A minibinder for octanoyltransferase, substitution by substitution

The starting design was a 63-residue minibinder that laid its second helix and a small sheet against octanoyltransferase from Burkholderia pseudomallei. All structures, contacts and binding outcomes here were computed, not measured.

The target sequence: MPVTVRWLGETPYDACFDAMRAFTDARTPDTDDEIWVVEHPPVYTLGQAGNPAHLLVADSGVPLVKVDRGGQITYHGPGQIVAYLLVDLRRRKLMVRTLVTRIEEAVIETLAAYNLASARKAGAPGIYVESGPHRGAKIAALGLKIRNGCSYHGLSVNVKMDLRPFLAINPCGYAGLETIDMASLGATADWHEVAQTLVRRLIAHLDGATAAAALPQQALEQSND

The starting design: MDYKEELEKFLKNKEQTLSSEEYYKLLDIVQRLDFLNKGIDLSIEENQLTLYTPDGIYIFTRE

Backbone model:
């Protein structure tokens, strides 16, 4: 099934959030799935059941945006890849569990291309460093909302960013809740090159192709048209 | 199996902790209902599944 990839550059979170909901509410079974690749200015996002007291610094100069997903507060900022997954699961007959697994595999494969070993962690979504002094640190996050059989929100991968804002929402960040980026693990990684690799892996997994199947490079370079 | 009846068994309390097996069974039930046009909105983040029902929000934490 075709997937339109949109490269949004640096875009305010609220604009993407509003656009994702509008797309999801307006789409039909004939609407192609999309992946939006974006980088946000600093922002904290708070899920509907989230506790604002989990933000330990009340006025950091970073806006707090309440969103329609579940889960706890999280952070987005420069140097983080954000990929929004706008997928019709009903049309694809794709189980949410399978989609989550495929997203996680795509991230693991992307990090492996930069010689970074990573894995899932039982009981916790996201991708974690598998070895070395930062073993168990979170390097990618995943959160999805499913409305009328269609997903939105998506995943983030930390390439090279200021990680201090994560400390403001996780006072125990040193006790196995550490957040890290690819640069801190010693990878020389360009945000855009990592994002291109990630998109190729995501599309491969969405089409039901595993890591063994190679997608034509031309298909992965298609624009948002 | 009546997937709606099975779902109702999970909707006892607004917040619950589930084993991984129960968590994925619930997720499977909700999505099978969606394929029958009887679905509800949901979100997945961290180890939580959130169901948005007419009776309110239900949060399930995976062990």
């Amino acid at each position: 099934m075709p997937v339109t990839v949109r490269w949004l550059g640096e875009t305010p979170y609220d604009a993407c959030f509003d656009a994702m909901r509008a797309f999801t509410d307006a789409r039909t079974p004939d609407t192609d799935d999309e992946i939006w690749v974006v980088e946000h200015p600093p922002v904290y996002t708070l899920g509907q059941a989230g506790n604002p007291a989990h933000l330990l610094v009340a006025d950091s100069g970073v806006p707090l945006v309440k969103v329609d997903r579940g889960g706890q507060i999280t952070y987005h900022g420069p140097g983080q890849i954000v990929a929004y997954l706008l997928v019709d699961l009903r049309r694809r007959k794709l189980m949410v569990r399978t989609l989550v697994t495929r997203i996680e595999e795509a991230v693991i494969e992307t990090l492996a291309a930069y010689n970074l070993a990573s894995a899932r962690k039982a009981g916790a979504p996201g991708i974690y460093v598998e070895s070395g002094p930062h073993r168990g640190a979170k390097i990618a996050a995943l959160g999805l909302k499913i409305r009328n059989g269609c997903s939105y929100h998506g995943l983030s991968v930390n390439v090279k960013m200021d990680l201090r804002p994560f400390l403001a929402i996780n006072p125990c960040g040193y006790a196995g809740l550490e957040t890290i980026d690819m640069a801190s693990l010693g990878a020389t990684a360009d945000w855009h090159e990592v994002a291109q690799t990630l998109v190729r892996r995501l599309i491969a997994h969405l089409d039901g192709a595993t890591a063994a199947a190679a997608l034509p490079q031309q298909a992965l370079e298609q624009s948002n048209d | 199996m009546d997937y709606k009846e099975e779902l109702e068994k999970f909707l006892k309390n607004k917040e619950q902790t589930l084993s991984s097996e129960e968590y994925y069974k619930l997720l499977d039930i909700v999505q099978r209902l969606d394929f029958l046009n009887k679905g509800i909105d949901l979100s997945i983040e961290e180890n939580q599944l959130t169901l948005y029902t007419p009776d309110g929000i239900y949060i399930f934490t995976r062990e």

The binder's second helix rested on target Met95, Val96 and Arg97. Its second strand paired, backbone to backbone, with target Leu144 and Ile146, and the sheet also met the target loop from Arg69 to Gly71. Each variant was built on the best binder so far, the working design, and compared with it.

The first variant changed Arg32 to Ile, Asp34 to Ser and Phe35 to Val in the binder's second helix. Arg32 had no lasting contact, Asp34 formed a salt bridge with target Arg90, and Phe35 lay against target Arg90, Lys93 and Met95. Following these substitutions, predicted binding was enhanced, and this became the working design. Ile32 reached target Pro216, Ser34 hydrogen-bonded to the backbone of target Gly149, and Val35 touched target Arg90, Leu215 and Ala219. Smaller side chains may have seated the helix better, though no single change could be credited.

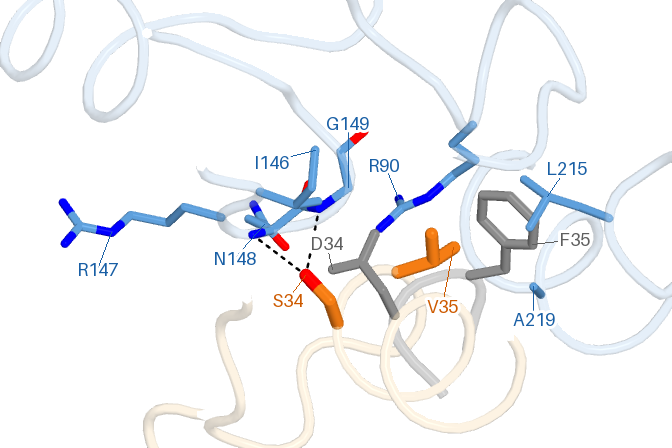
Phe35 to Val and Asp34 to Ser, with the old binder overlaid on the new pose, old side chains gray, new ones orange, and target residues including Arg90 and Gly149 blue. In every panel, a dashed line is a polar contact in that particular model; the text follows the consensus of the predictions, so the two can differ.

Next came Tyr3 to Asp, Gln31 to Trp and Ile57 to Tyr. Tyr3 grazed the target, Gln31 hydrogen-bonded to the backbone of target Leu94 and Val96, and Ile57 touched target Gln48. If tested, this variant was predicted to come out far behind the working design. Trp31 gained neighbours, including target Leu89 and Ile146, but lacked the hydrogen bonds. Tyr57 moved to target Ala49, and Asp3 lay free. The bulky indole may have fitted poorly beneath the helix.

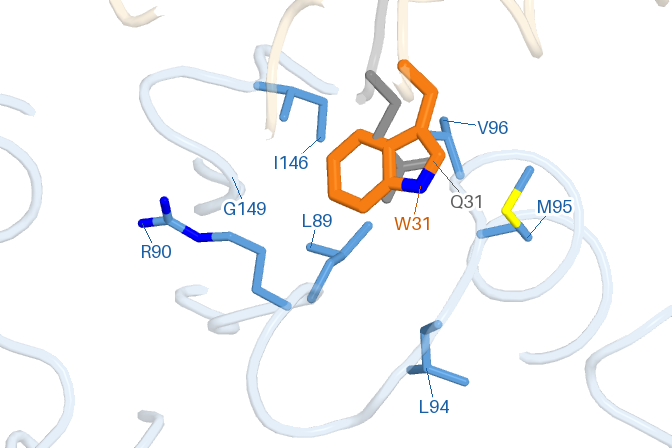
Gln31 to Trp beside target Leu94, Met95 and Val96.

Another variant combined Val35 to Phe, Leu36 to Glu and Glu45 to Phe. Val35 had rested on target Arg90, Leu36 on target Ala219 and Gln222, and Glu45 on the target's Arg69 loop. This binder was computed to bind about as strongly as the working design, which stayed. Phe35 added target Leu89 and Gly149, and Phe45 added target Thr74 and Gly143, while Glu36 lost contact. Gains and losses may have cancelled.

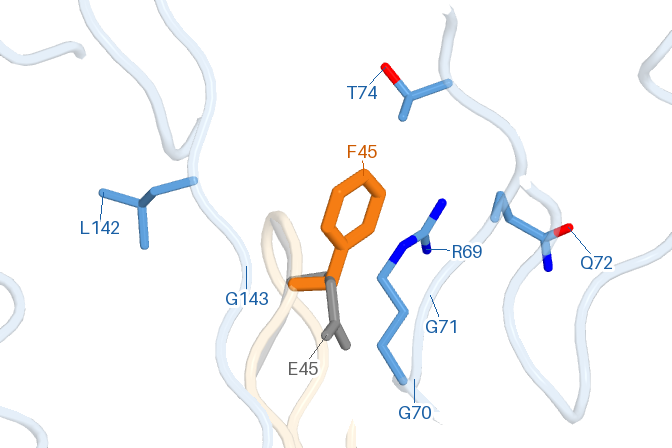
Glu45 to Phe beside target Arg69, Thr74 and Gly143.

Leu42 to Tyr altered a second-strand residue that touched target Ile146 and paired with its backbone. Given this substitution, the variant was expected to surpass the working design, and it was carried forward. Tyr42 kept the pairing and also reached target Val96. The ring probably bridged the two hydrophobic target residues better than leucine had.

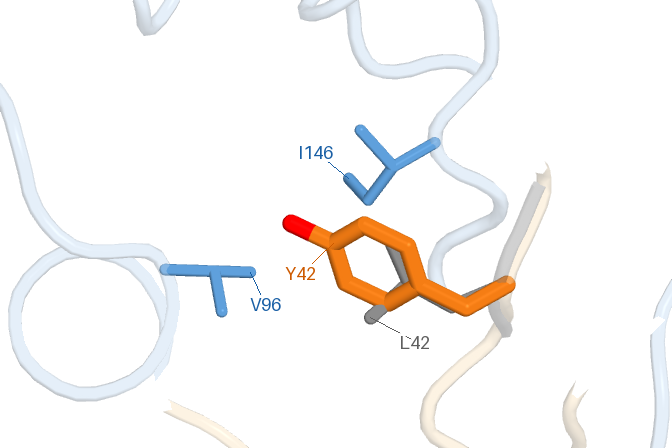
Leu42 to Tyr beside target Val96 and Ile146.

Asp28 to Glu, Gln31 to Glu and Asn47 to Ser followed. Asp28 formed a salt bridge with target Arg97, Gln31 bonded to the backbone of target Leu94 and Val96, and Asn47, in a loop, met target Gly123 and Pro125. Predicted affinity was severely compromised. Glu31 took over the salt bridge, Glu28 only skimmed the surface, and Ser47 kept a bond to target Gly123. Rearranging the charges may have unsettled the helix, since binder Tyr24, Leu27 and Val35 also lost contacts.

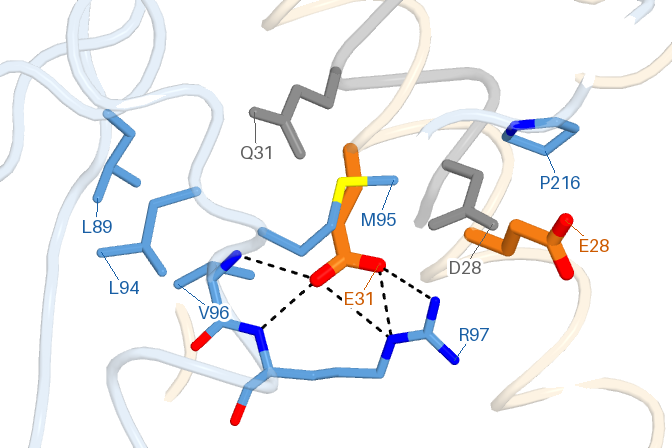
Gln31 to Glu and Asp28 to Glu beside target Met95, Val96 and Arg97.

The next variant changed Gln31 to His, Glu45 to Phe and Asn47 to Asp, at residues touching target Val96, Arg69 and Gly123, respectively. Following these substitutions, modelled binding was essentially unaltered, and none was kept. His31 retained the bond to target Leu94, Phe45 reached target Thr74 and Gly143, and Asp47 lost the bond to target Gly123. Histidine seemed able to cover part of glutamine's role.

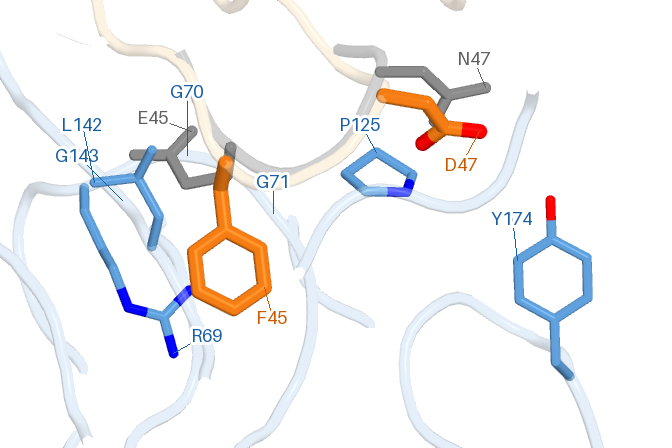
Glu45 to Phe and Asn47 to Asp beside target Arg69, Pro125 and Gly143.

Then came Gln31 to Thr, Leu36 to Glu and Tyr42 to Phe. Gln31 held its bonds to the target backbone, Leu36 by now had no stable partner, and Tyr42 spanned target Val96 and Ile146. In a test, this variant would be expected to finish slightly ahead, and it became the working design. Thr31 touched only target Met95, Glu36 lay free, and Phe42 kept the ring's contacts, suggesting that the hydroxyl was dispensable. Binder Ser34 gained backbone bonds to target Asn148 and Gly149, perhaps offsetting those lost with glutamine.

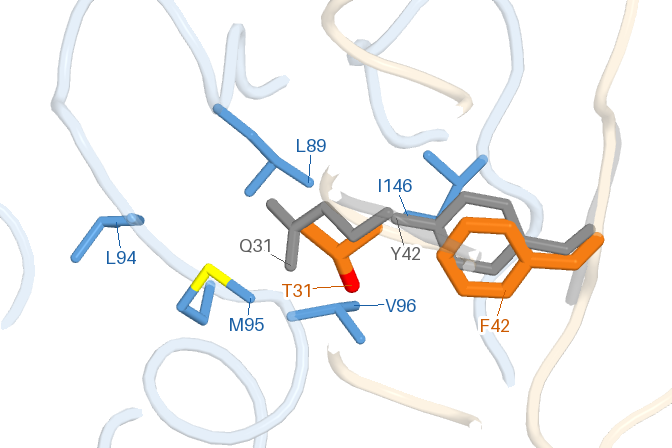
Gln31 to Thr and Tyr42 to Phe beside target Met95, Val96 and Ile146.

Glu45 to Phe was then tried alone, replacing a residue hydrogen-bonded to the backbone of target Gly70 and Gly71. The variant was predicted to bind about as strongly as the working design and was set aside. Phe45 lay against target Arg69, Gly71 and Thr74, apparently an even trade of hydrogen bonds for packing.

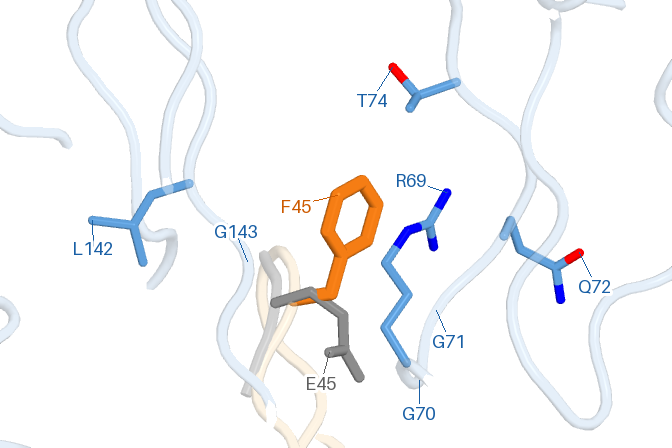
Glu45 to Phe beside target Arg69, Gly70, Gly71 and Thr74.

Glu15 to Asn and Tyr24 to Ala next accompanied Glu45 to Phe. Glu15 had no regular partner, Tyr24 leaned on target Arg97, and Glu45 held the target glycines. Given these substitutions, the variant was expected to roughly equal the working design, which was retained. Asn15 stayed free, Ala24 hardly reached target Arg97, and Phe45 again covered the target loop. The ring at binder position 24 therefore appeared to matter little.

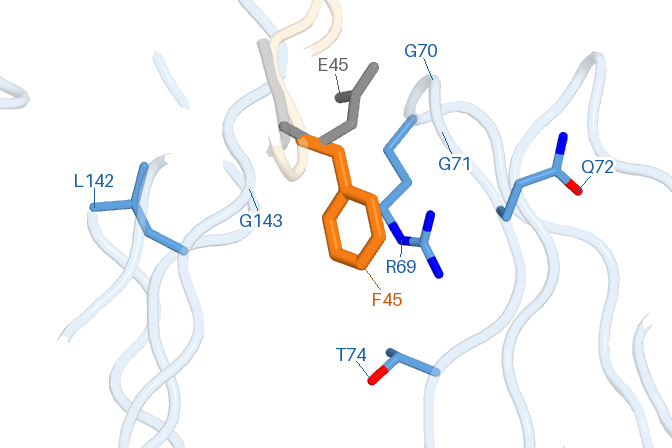
Glu45 to Phe beside target Gly71, Thr74 and Gly143.

Glu8 to Lys, Leu27 to Ile and Thr31 to Asn changed both binder helices. Glu8 made no steady contact, Leu27 touched target Val96 and Arg97, and Thr31 touched target Met95. Computed affinity fell sharply. Asn31 gained a bond to the backbone of target Val96, but Ile27 lost touch with that residue, and Lys8 remained free. Binder Ser34 also lost its bonds to target Asn148 and Gly149, so the helix may have sat less well.

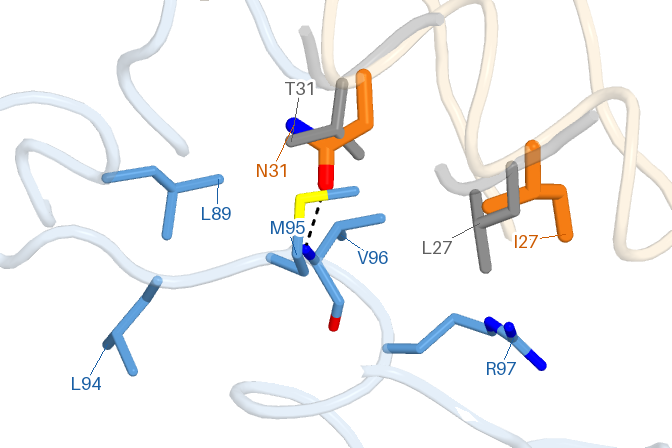
Thr31 to Asn and Leu27 to Ile beside target Met95, Val96 and Arg97.

Asn47 to Gln lengthened a loop residue that brushed target Gly123, Ala124 and Pro125. Following this substitution, predicted binding was about the same, and the working design stood. Gln47 hydrogen-bonded to target Gly123 and Tyr174, but binder Ser34 and Glu45 gave up bonds, possibly cancelling the benefit.

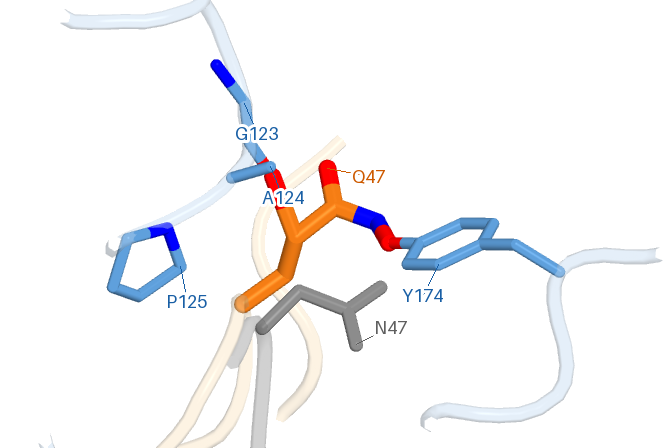
Asn47 to Gln beside target Gly123, Ala124 and Tyr174.

Ser34 to His, Glu46 to Tyr and Thr50 to Asn came together. Ser34 held target Asn148 and Gly149, Glu46 skimmed the surface near target Ala124, and Thr50 touched target Gly70. If tested, the variant was predicted to trail the working design by a wide margin. His34 pressed against target Ile146, Arg147 and Gly149, Tyr46 reached target Cys172 and Tyr174, and Asn50 made only faint contact. Histidine may have been too large for serine's place, though the other changes could also have contributed.

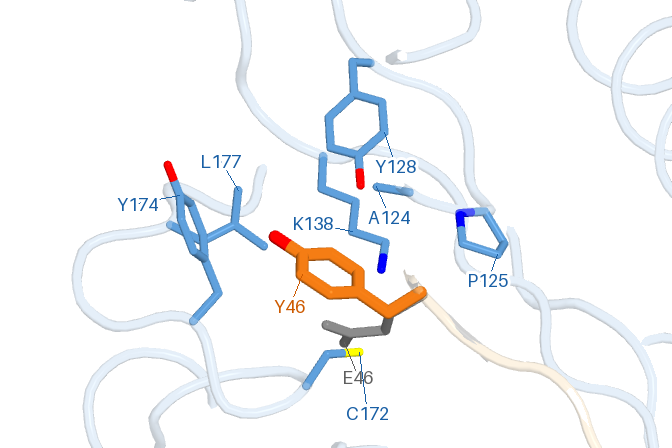
Glu46 to Tyr beside target Ala124, Cys172 and Tyr174.

Tyr24 to Asp, Leu27 to Trp and Ser34 to Leu all fell in the second helix, at residues touching target Arg97, Val96 and Gly149, respectively. This binder was modelled to bind far more weakly than the working design. Asp24 formed a salt bridge with target Arg97 while binder Asp28 lost its own. Trp27 kept leucine's partners, Leu34 lacked serine's hydrogen bonds, and the whole binder shifted, plausibly displaced by the added bulk.

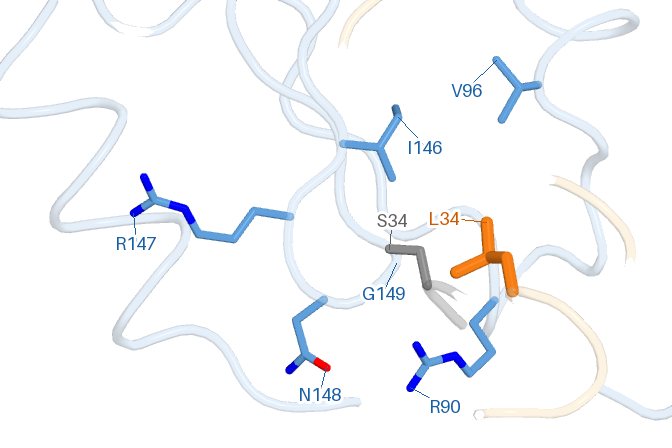
Ser34 to Leu beside target Asn148 and Gly149.

Val35 to Phe, Tyr52 to Trp and Arg62 to Glu followed. Val35 touched target Arg90, Tyr52 in the third strand met target Gln48, Gly70 and Lys145, and Arg62 touched target Gly123. Given these substitutions, the variant was expected to roughly match the working design, and it was not adopted. Phe35 added target Leu89 and Gly149, Trp52 exchanged a bond to target Gly70 for contact with target Asp68 and Arg69, and Glu62 kept arginine's partner. These sites seemed to have room for larger rings.

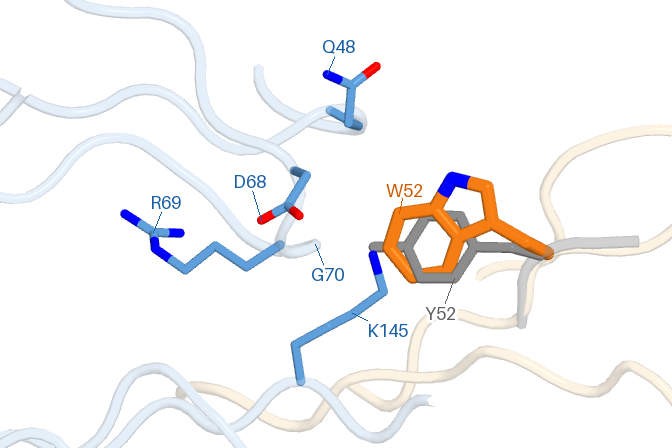
Tyr52 to Trp beside target Gln48, Asp68, Arg69 and Lys145.

Another variant carried Ile32 to Phe, Ser34 to Gln and Ser43 to Tyr. Ile32 touched target Met95, Ser34 bonded to target Asn148 and Gly149, and Ser43 bonded to the backbone of target Gly70. Predicted affinity was greatly compromised. Phe32 stayed on target Met95 and Gln34 still bonded to both partners, while Tyr43 spread along the target strand and lost its hydrogen bond. Binder Leu27 came away from target Val96 and Arg97, hinting that larger side chains had pried at the interface.

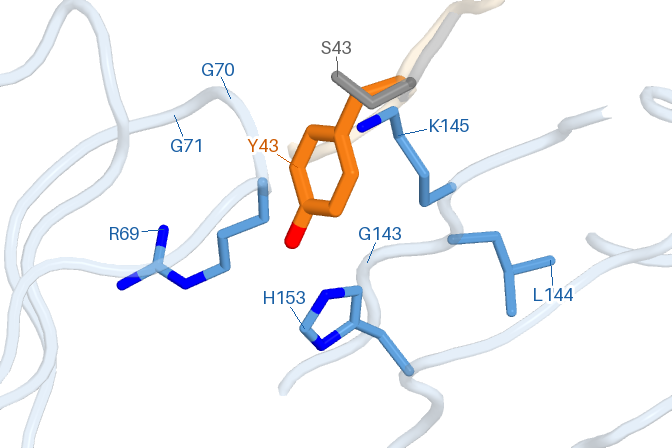
Ser43 to Tyr beside target Arg69, Gly70 and Lys145.

The best design overall carried Gln31 to Thr, Arg32 to Ile, Asp34 to Ser, Phe35 to Val, Leu36 to Glu and Leu42 to Phe. It was predicted to bind far better than the start, with a confidently modelled interface.

Its sequence: MDYKEELEKFLKNKEQTLSSEEYYKLLDIVTILSVENKGIDFSIEENQLTLYTPDGIYIFTRE

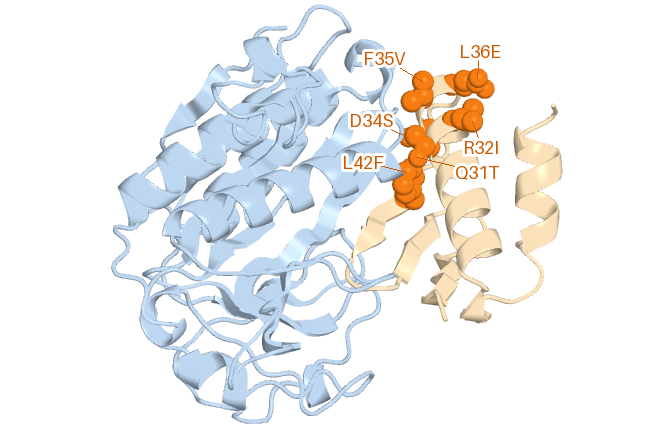
The final complex, with the target pale blue, the binder pale orange and side chains that differ from the start as orange spheres.

The predictions favored a binder that gripped this target with both a strand and a helix. On the strand, binder positions 42 and 44 paired with the backbone of target Ile146 and Leu144. An aromatic ring at 42, spanning target Val96 and Ile146, was the only gain traced to a single substitution. Alongside it, binder Asp41 formed a salt bridge with target Arg147, and Ser43 bonded to target Gly70.

On the binder helix, the favored arrangement had Leu27 on target Val96, Asp28 paired with target Arg97, Thr31 and Ile32 on target Met95, a small polar Ser34 against target Gly149, and a hydrophobic residue at 35 against target Arg90. Binder positions 24, 45, 47, 52 and 62 accepted some changes without predicted benefit. The predictions disfavored every variant with His, Leu or Gln at 34, with Trp, Glu or Asn at 31, or with Leu27 replaced, although each of those changes came with others. Extra contacts in one place often accompanied losses elsewhere, and did not by themselves mean stronger predicted binding.